# Designing an antibody Fv against a Bacteroidota carrier domain-containing protein

The target is a carrier domain-containing protein from a Bacteroidota bacterium.

Target sequence, possibly a single domain: MDKREIREFVVGLLKEKLLLFDISGDELNDKFDLVKSGLLDSMAFIDLIAETEEKYEIEIDFEKLADSPGFSTMGGLISFIINA

Starting Fv, numbered sequentially along each chain: VH: DVQLQESGPSLVKPSQTLSLTCSVTGDSISSGAWSWIRKFPGNRLEYMGYVLYNGKAIYNPSLKSRISITRDTSKNQYYLDLNSVTTEDTATYYCANFTLDYWGQGTLVTVSA VL: DIVLTQSPATLSVTPGNSVSLSCRASQSIILALHWYQQKSHESPRLLIKYASIRASGIPSRFRGRGRGTRFRLSINSVETEDFGMYFCQQSANFNYTFGGGTKLEIK

The two are predicted to dock like this:
Amino acid sequence: MDKREIREFVVGLLKEKLLLFDISGDELNDKFDLVKSGLLDSMAFIDLIAETEEKYEIEIDFEKLADSPGFSTMGGLISFIINA
Amino acid sequence: DVQLQESGPSLVKPSQTLSLTCSVTGDSISSGAWSWIRKFPGNRLEYMGYVLYNGKAIYNPSLKSRISITRDTSKNQYYLDLNSVTTEDTATYYCANFTLDYWGQGTLVTVSA
Amino acid sequence: DIVLTQSPATLSVTPGNSVSLSCRASQSIILALHWYQQKSHESPRLLIKYASIRASGIPSRFRGRGRGTRFRLSINSVETEDFGMYFCQQSANFNYTFGGGTKLEIK
């Protein structure tokens, strides 16, 4: 899986929220935290995970993910998708 | 570790604006999002709203005509302003991060004539 | 608003015994449910995040379970330090709400 493609897919899913909060997709670098930044509530984050699972035909262990440092960062999420 | 501390008046008169400050240490406020919560007499907790990492704010709809949450990144502080208070706004006010795992100690604000 | 209903309002327990606290959501919140302890004159302390994951430093006697609309917090072998208020909180949308609380008190 291409890291750049995964990033583009995730940014695309967030397009409406990014517009709503006046956030550029370019700000979503590897260190950007999708939850701690206030961009996503918990259910929106869980839905994002489900969308990526369906797109890439993978299973993400939410308990393992949610217990990891930086789990809700762009870089952390992309890492879990690649290694799944 | 992140630490949060509320400060401001303990007594406010009806119709005035309640203004509180949260001082944050151990992390930059521009790296996260930050909340205000209040606890009424009788142990009812109410989420008031938050300010995002970029300064935009989201408010509890029940308060949105009266509430403002702002920040000053140079002082590493964020603020609550609640306009036109009544005695029903008497509560302990807490600042916290967005995920609510770091809380300040709370400050009791009494609204009384 | 998503309403969280906690029951019972008060639990009286002898230290050493186990208890279970209930939180019910008015609509599905999947796993977006968190548990807090608040002792007298203290701020809330996060116990359980995402229904079942203990926060850092929380003793293993605290266990959370549930999904959807029904959630429980169990405390095995209650210790004297455990008495106080317990709140559930939902993060399924930006307008967070809290349950009305369960008071855990000595029998």

All structures and outcomes here are computed rather than measured, and real binding may differ.

## 1. Heavy-chain A33P + light-chain Y50T

Heavy-chain A33 makes a backbone hydrogen bond with target K36, and light-chain Y50 rests against target S42 and F62. The double mutant is predicted to be a far weaker hit than the starting design, which remains the running best.

The variant cannot be placed reliably, so its contacts are unknown. Proline lacks an amide hydrogen and may disrupt the backbone pairing, while threonine probably cannot cover the surface that tyrosine does.

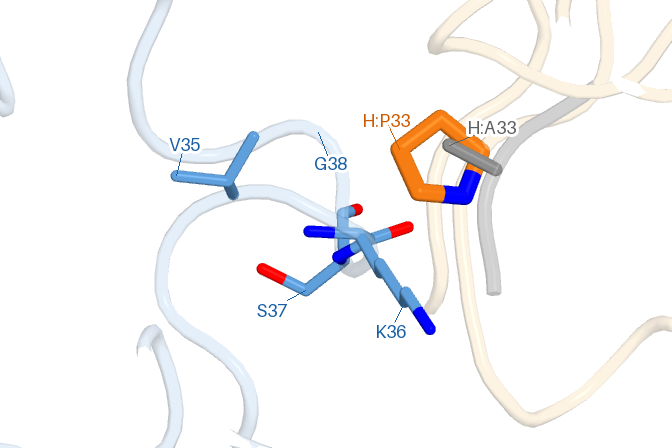
Heavy-chain A33P overlaid on the earlier pose near target V35, K36, S37 and G38, with the old side chain gray, the new one orange and target residues blue. Each close-up shows one of several predicted models, with close polar atoms joined by dashes; a bond that most other predictions lack is treated as absent in the text.

## 2. Heavy-chain L52M + F98Y + light-chain S91G

Heavy-chain L52 contacts target F21 and G38, and heavy-chain F98 contacts target V35 and G38. Light-chain S91 hydrogen-bonds to target S42 through backbone and side chain. These mutations are predicted to give a far better binder, which becomes the running best.

Heavy-chain M52 keeps leucine's partners, while Y98 also reaches target L40 and bonds to its backbone. Light-chain G91 pairs with the backbone of target S42 and M43, and light-chain I29 and A32 gain packing there. Removing the serine side chain may let this helix sit closer, though no mutation is tested alone.

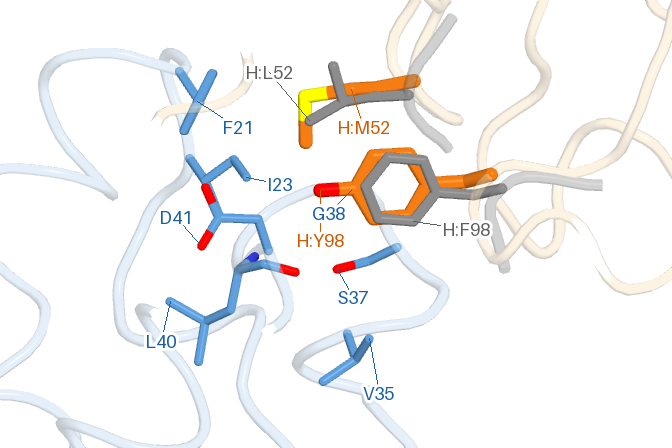
Heavy-chain F98Y + L52M with target F21, V35, G38 and L40.

## 3. Heavy-chain A33S + light-chain A32M + G91Y

Heavy-chain A33 bonds to the backbone of target K36, while light-chain A32 and G91 meet target S42 and M43. The modelled interaction suffers badly.

No dependable pose emerges. Bulky side chains at both light-chain positions plausibly leave too little room for the target helix.

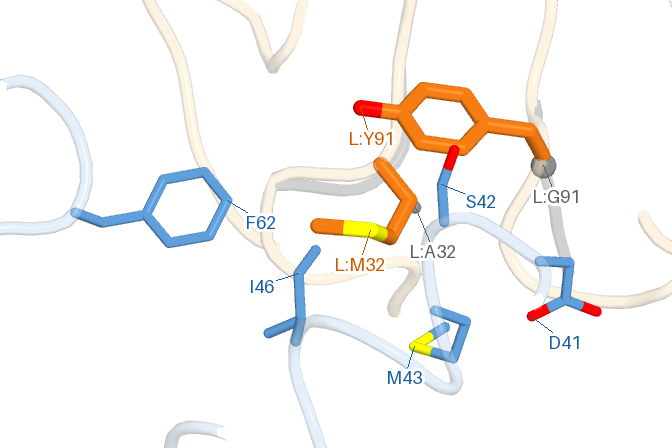
Light-chain A32M + G91Y overlaid on the earlier pose near target D41, S42, M43 and I46.

## 4. Heavy-chain Y50N + light-chain A32Q + G91L

Heavy-chain Y50 touches target G38 and bonds to its backbone. Light-chain A32 and G91 sit against target S42 and M43. With these mutations, predicted affinity falls.

Heavy-chain N50 makes no lasting contact. Light-chain Q32 additionally reaches target I46, but light-chain L91 trades the backbone bonds for contact with target D41. The new packing apparently cannot replace the lost hydrogen bonds.

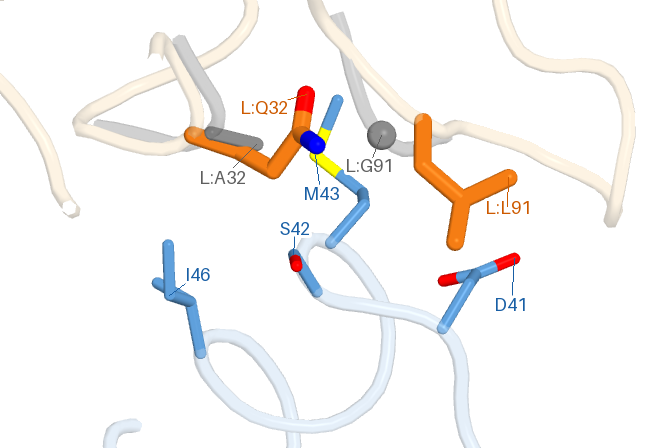
Light-chain A32Q + G91L with target D41, S42, M43 and I46.

## 5. Heavy-chain Y98T + light-chain Y50L + Y96V

Heavy-chain Y98 lies against target V35, G38 and L40. Light-chain Y50 covers target S42, I46 and F62, and light-chain Y96 touches target D41. This design is a far weaker predicted hit than the running best.

Heavy-chain T98 touches only target K36, light-chain L50 keeps only target F62, and light-chain V96 disengages. Light-chain N93 and F94 also lose their bonds to target D41. Removing these rings together probably leaves the interface underfilled.

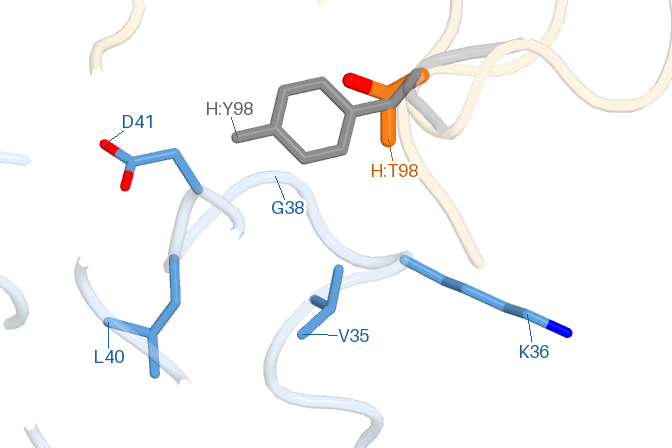
Heavy-chain Y98T with target V35, K36, G38 and L40.

## 6. Heavy-chain G32S + Y98S + light-chain L31F

Heavy-chain G32 grazes target K36 and S37, heavy-chain Y98 spans target V35, G38 and L40, and light-chain L31 brushes target I46 and F62. The variant is expected to bind on par with the running best, and is not carried forward.

Heavy-chain S32 stays peripheral, while S98 bonds to the backbone of target K36. Light-chain F31 settles against target I46 and F62. These gains may offset the missing tyrosine.

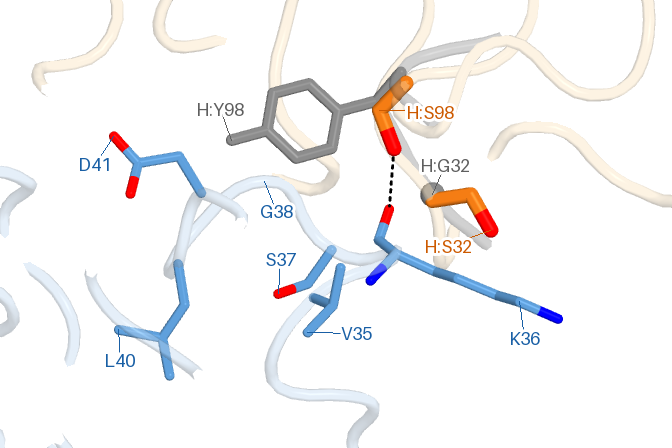
Heavy-chain Y98S + G32S with target V35, K36, S37 and L40.

## 7. Heavy-chain A33G + light-chain N93V

Heavy-chain A33 and light-chain N93 use their backbones to bond with target K36 and D41, respectively. The predicted interaction suffers.

Heavy-chain G33 keeps its bond, but light-chain V93 loses contact. Heavy-chain Y50, N54 and Y98 all lose bonds to the target backbone. Glycine's flexibility or valine's branching may shift the binding loops, which would explain such distant losses.

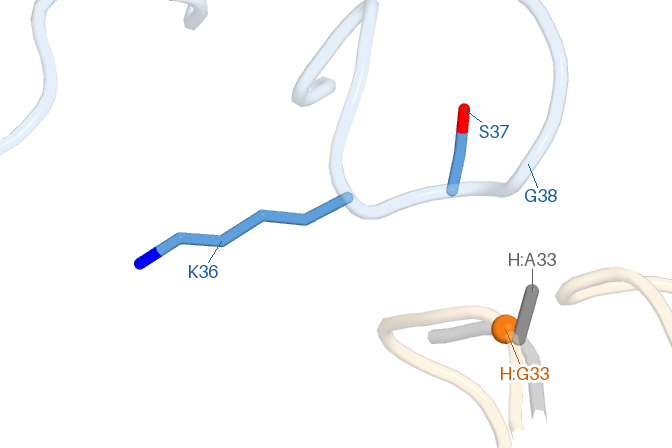
Heavy-chain A33G with target K36, S37 and G38.

## 8. Heavy-chain Y98L + light-chain H34Y

Heavy-chain Y98 contacts target V35, G38 and L40, and light-chain H34 hydrogen-bonds to target S42. Computed affinity falls sharply.

Heavy-chain L98 only skims the target loop. Light-chain Y34 still bonds to target S42, but light-chain I29 and A32 lose target M43. Since design 6 tolerates losing the heavy-chain ring, crowding by light-chain Y34 may share the blame.

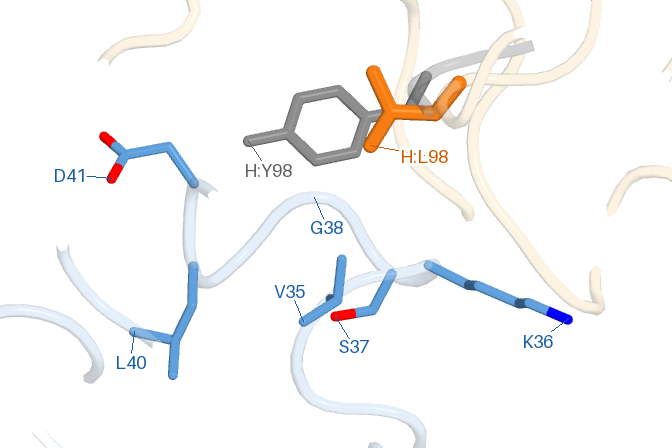
Heavy-chain Y98L with target V35, K36, G38 and L40.

## 9. Heavy-chain K56M + I58E + light-chain A32G

Heavy-chain K56 and I58 both touch target F21, and light-chain A32 touches target S42 and M43. The result is modelled as a weaker hit than the running best.

Both new heavy-chain residues still reach target F21, while light-chain G32 makes only glancing contact. Likely costs are the missing alanine methyl and a carboxylate placed beside a hydrophobic ring, near acidic target D22.

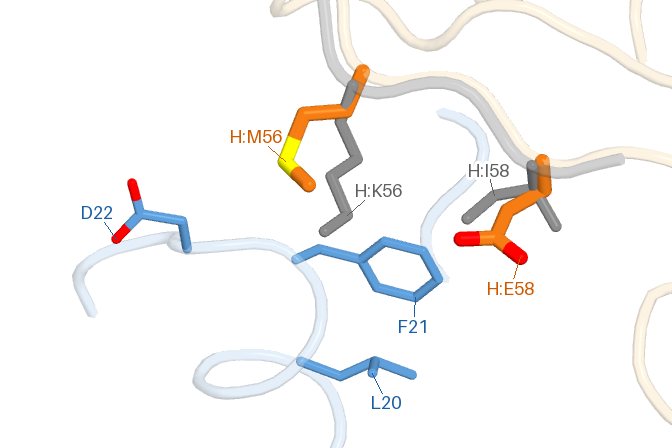
Heavy-chain K56M + I58E with target L20, F21 and D22.

## 10. Heavy-chain Y98F + T99S

Heavy-chain Y98 lies along the target loop and bonds to the L40 backbone, while heavy-chain T99 grazes target V35 and K36. Predicted binding is on par with the running best, which is retained.

Heavy-chain F98 contacts target G38, L40 and D41 without that bond, and heavy-chain S99 remains marginal. The tyrosine hydroxyl therefore seems dispensable, suggesting that the other mutations in design 2 matter more.

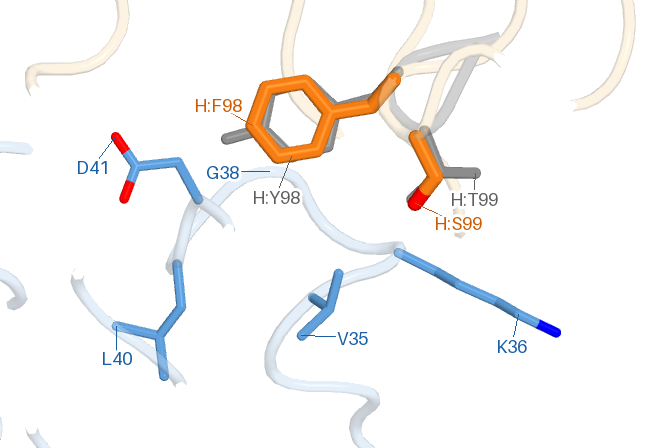
Heavy-chain Y98F + T99S with target V35, G38, L40 and D41.

## 11. Heavy-chain Y53F + light-chain I30G + G91S

Heavy-chain Y53 contacts target I23, F32 and S37 and bonds to E27. Light-chain I30 covers target M43 and I46, and light-chain G91 pairs with target S42 and M43. The modelled interaction suffers greatly.

Heavy-chain F53 keeps its packing but loses target E27. Light-chain G30 scarcely reaches the target, S91 gives up the bond to target M43, and light-chain I29 and A32 lose their packing. Undoing the close fit of design 2 probably contributes.

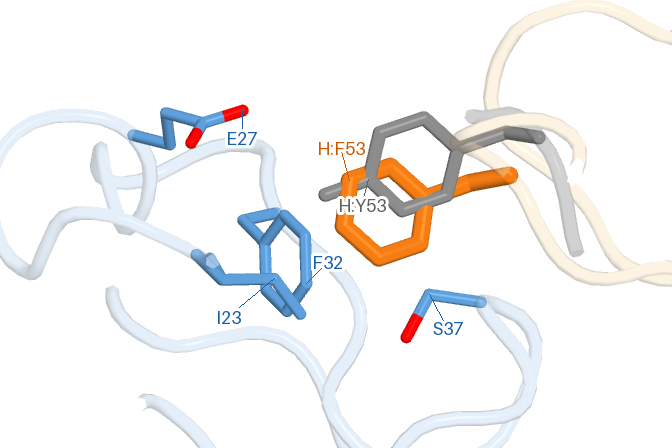
Heavy-chain Y53F with target I23, E27, F32 and S37.

## 12. Light-chain S28A + Y50E

Light-chain S28 brushes target M43, and light-chain Y50 covers target S42, I46 and F62. With both replaced, predicted affinity falls.

Light-chain A28 remains peripheral. Light-chain E50 bonds to target S42 and touches F62 but loses I46. Position 50 is the likelier cause, since a charged group suits this largely hydrophobic patch less well than a ring.

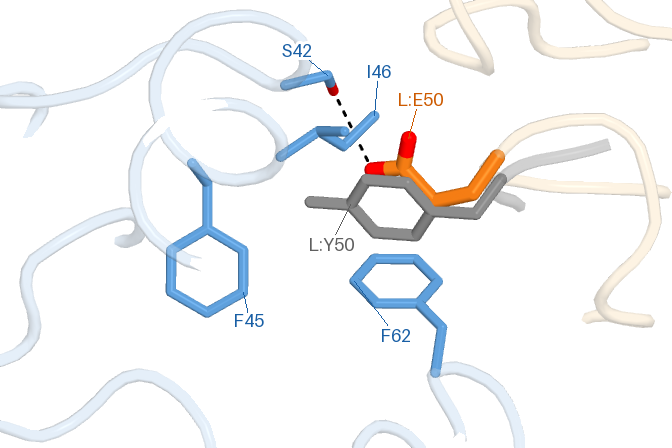
Light-chain Y50E with target S42, F45, I46 and F62.

## 13. Heavy-chain G32F + light-chain I53V

Heavy-chain G32 grazes target K36 and S37, and light-chain I53 contacts target F62 and E63. This design is predicted to be a stronger hit and becomes the running best.

Heavy-chain F32 lies against target K36, plausibly along the lysine's hydrocarbon stem. Light-chain V53 meets target E63, A66 and D67, while light-chain L31 gains target F62 and light-chain S52 bonds to target E63. Either the added ring or a closer light-chain fit could explain the gain.

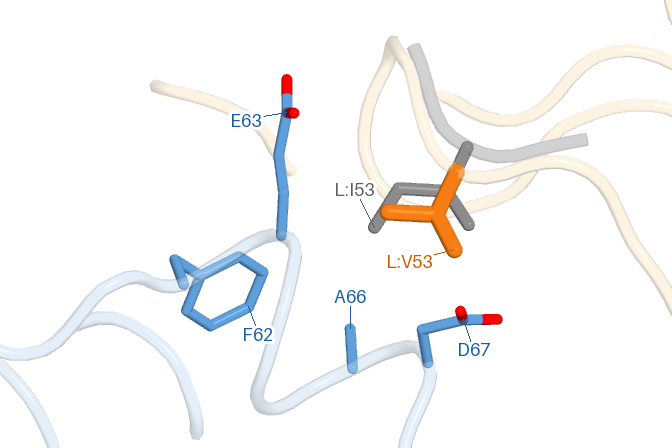
Light-chain I53V with target F62, E63, A66 and D67.

## 14. Heavy-chain F32I + Y53M + light-chain Y50R

Heavy-chain F32 touches target K36, and heavy-chain Y53 engages target I23, E27, F32 and S37. Light-chain Y50 covers target S42, I46, F62 and F71. The variant is expected to be a far poorer binder than the running best.

Heavy-chain I32 keeps its partner, but M53 loses target I23 and E27. Light-chain R50 leaves the hydrophobic patch for target A66. Losing the two tyrosines is the probable cause.

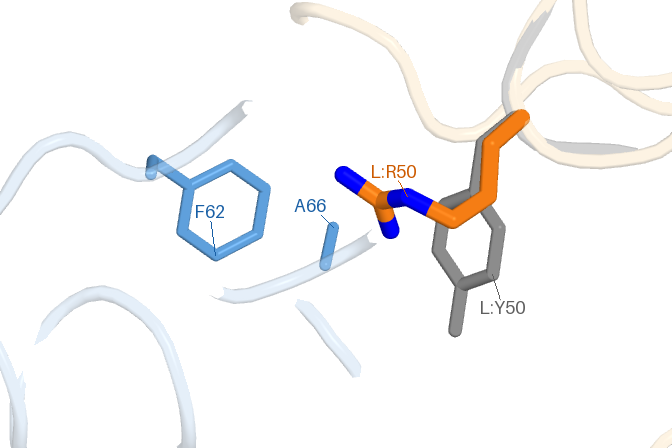
Light-chain Y50R near target F62 and A66, with the old binder overlaid on the new pose.

## 15. Heavy-chain A57T + D101E + light-chain I30V

Heavy-chain A57 and D101 have no consistent target contact, and light-chain I30 touches target I46. The predicted interaction is essentially unaffected, and the running best stands.

Heavy-chain T57 stays clear of the target, E101 grazes target K36, and light-chain V30 contacts target M43 and I46. Valine apparently does the same hydrophobic job as isoleucine.

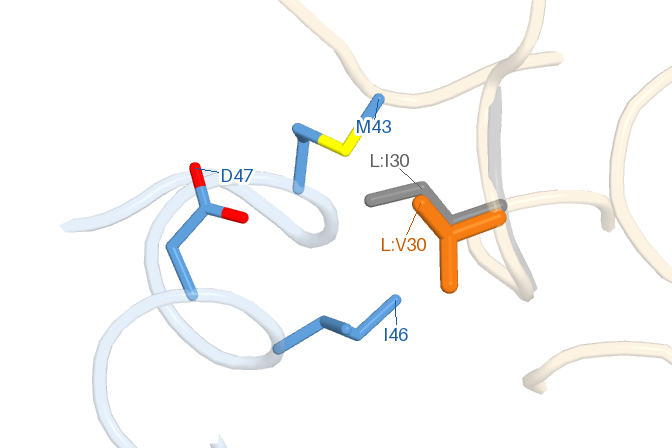
Light-chain I30V with target M43, I46 and D47.

## Final design

The overall best is design 13, carrying heavy-chain G32F + L52M + F98Y and light-chain I53V + S91G. It is predicted to bind far better than the start, with a confidently modelled interface.

Final sequence: VH: DVQLQESGPSLVKPSQTLSLTCSVTGDSISSFAWSWIRKFPGNRLEYMGYVMYNGKAIYNPSLKSRISITRDTSKNQYYLDLNSVTTEDTATYYCANYTLDYWGQGTLVTVSA VL: DIVLTQSPATLSVTPGNSVSLSCRASQSIILALHWYQQKSHESPRLLIKYASVRASGIPSRFRGRGRGTRFRLSINSVETEDFGMYFCQQGANFNYTFGGGTKLEIK

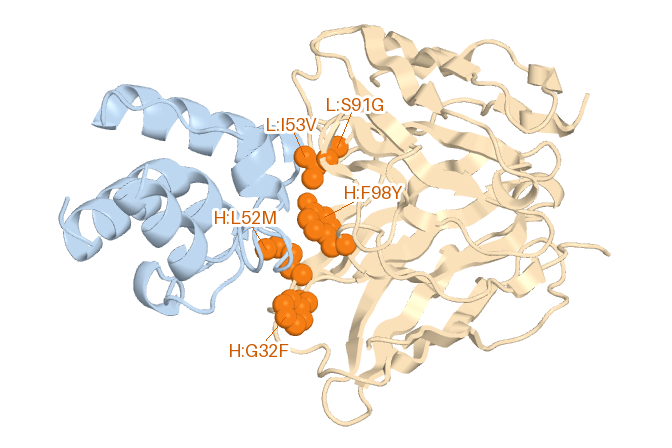
The final complex, with the target pale blue, the binder pale orange and side chains that differ from the start as orange spheres.

## What the target wants from a binder

Mutations are always tested in groups, so preferences at single positions are inferences.

At target S42 and M43, the predictions favor a close backbone approach, with glycine at light-chain 91 and alanine at light-chain 32. Designs adding bulk there or at light-chain 34 fare worse. Around target I46 and F62, they favor light-chain Y50 and a branched hydrophobic residue at light-chain 30. Every design replacing that tyrosine with a smaller or charged residue loses ground.

Along the target loop from V35 to D41, the predictions favor keeping the hydrogen bonds of heavy-chain A33 and Y50 and light-chain N93. Heavy-chain 98 accepts tyrosine or phenylalanine, and serine is tolerated alongside added packing elsewhere. Heavy-chain Y53 suits target I23, E27 and F32, while nonpolar residues at heavy-chain 52 and 58 suit target F21.

At the edges, heavy-chain F32 and light-chain V53 are favored together. The main things to avoid are crowding the target helix, removing several aromatic rings at once, introducing charge against hydrophobic patches, and replacing heavy-chain A33 with proline, serine or glycine.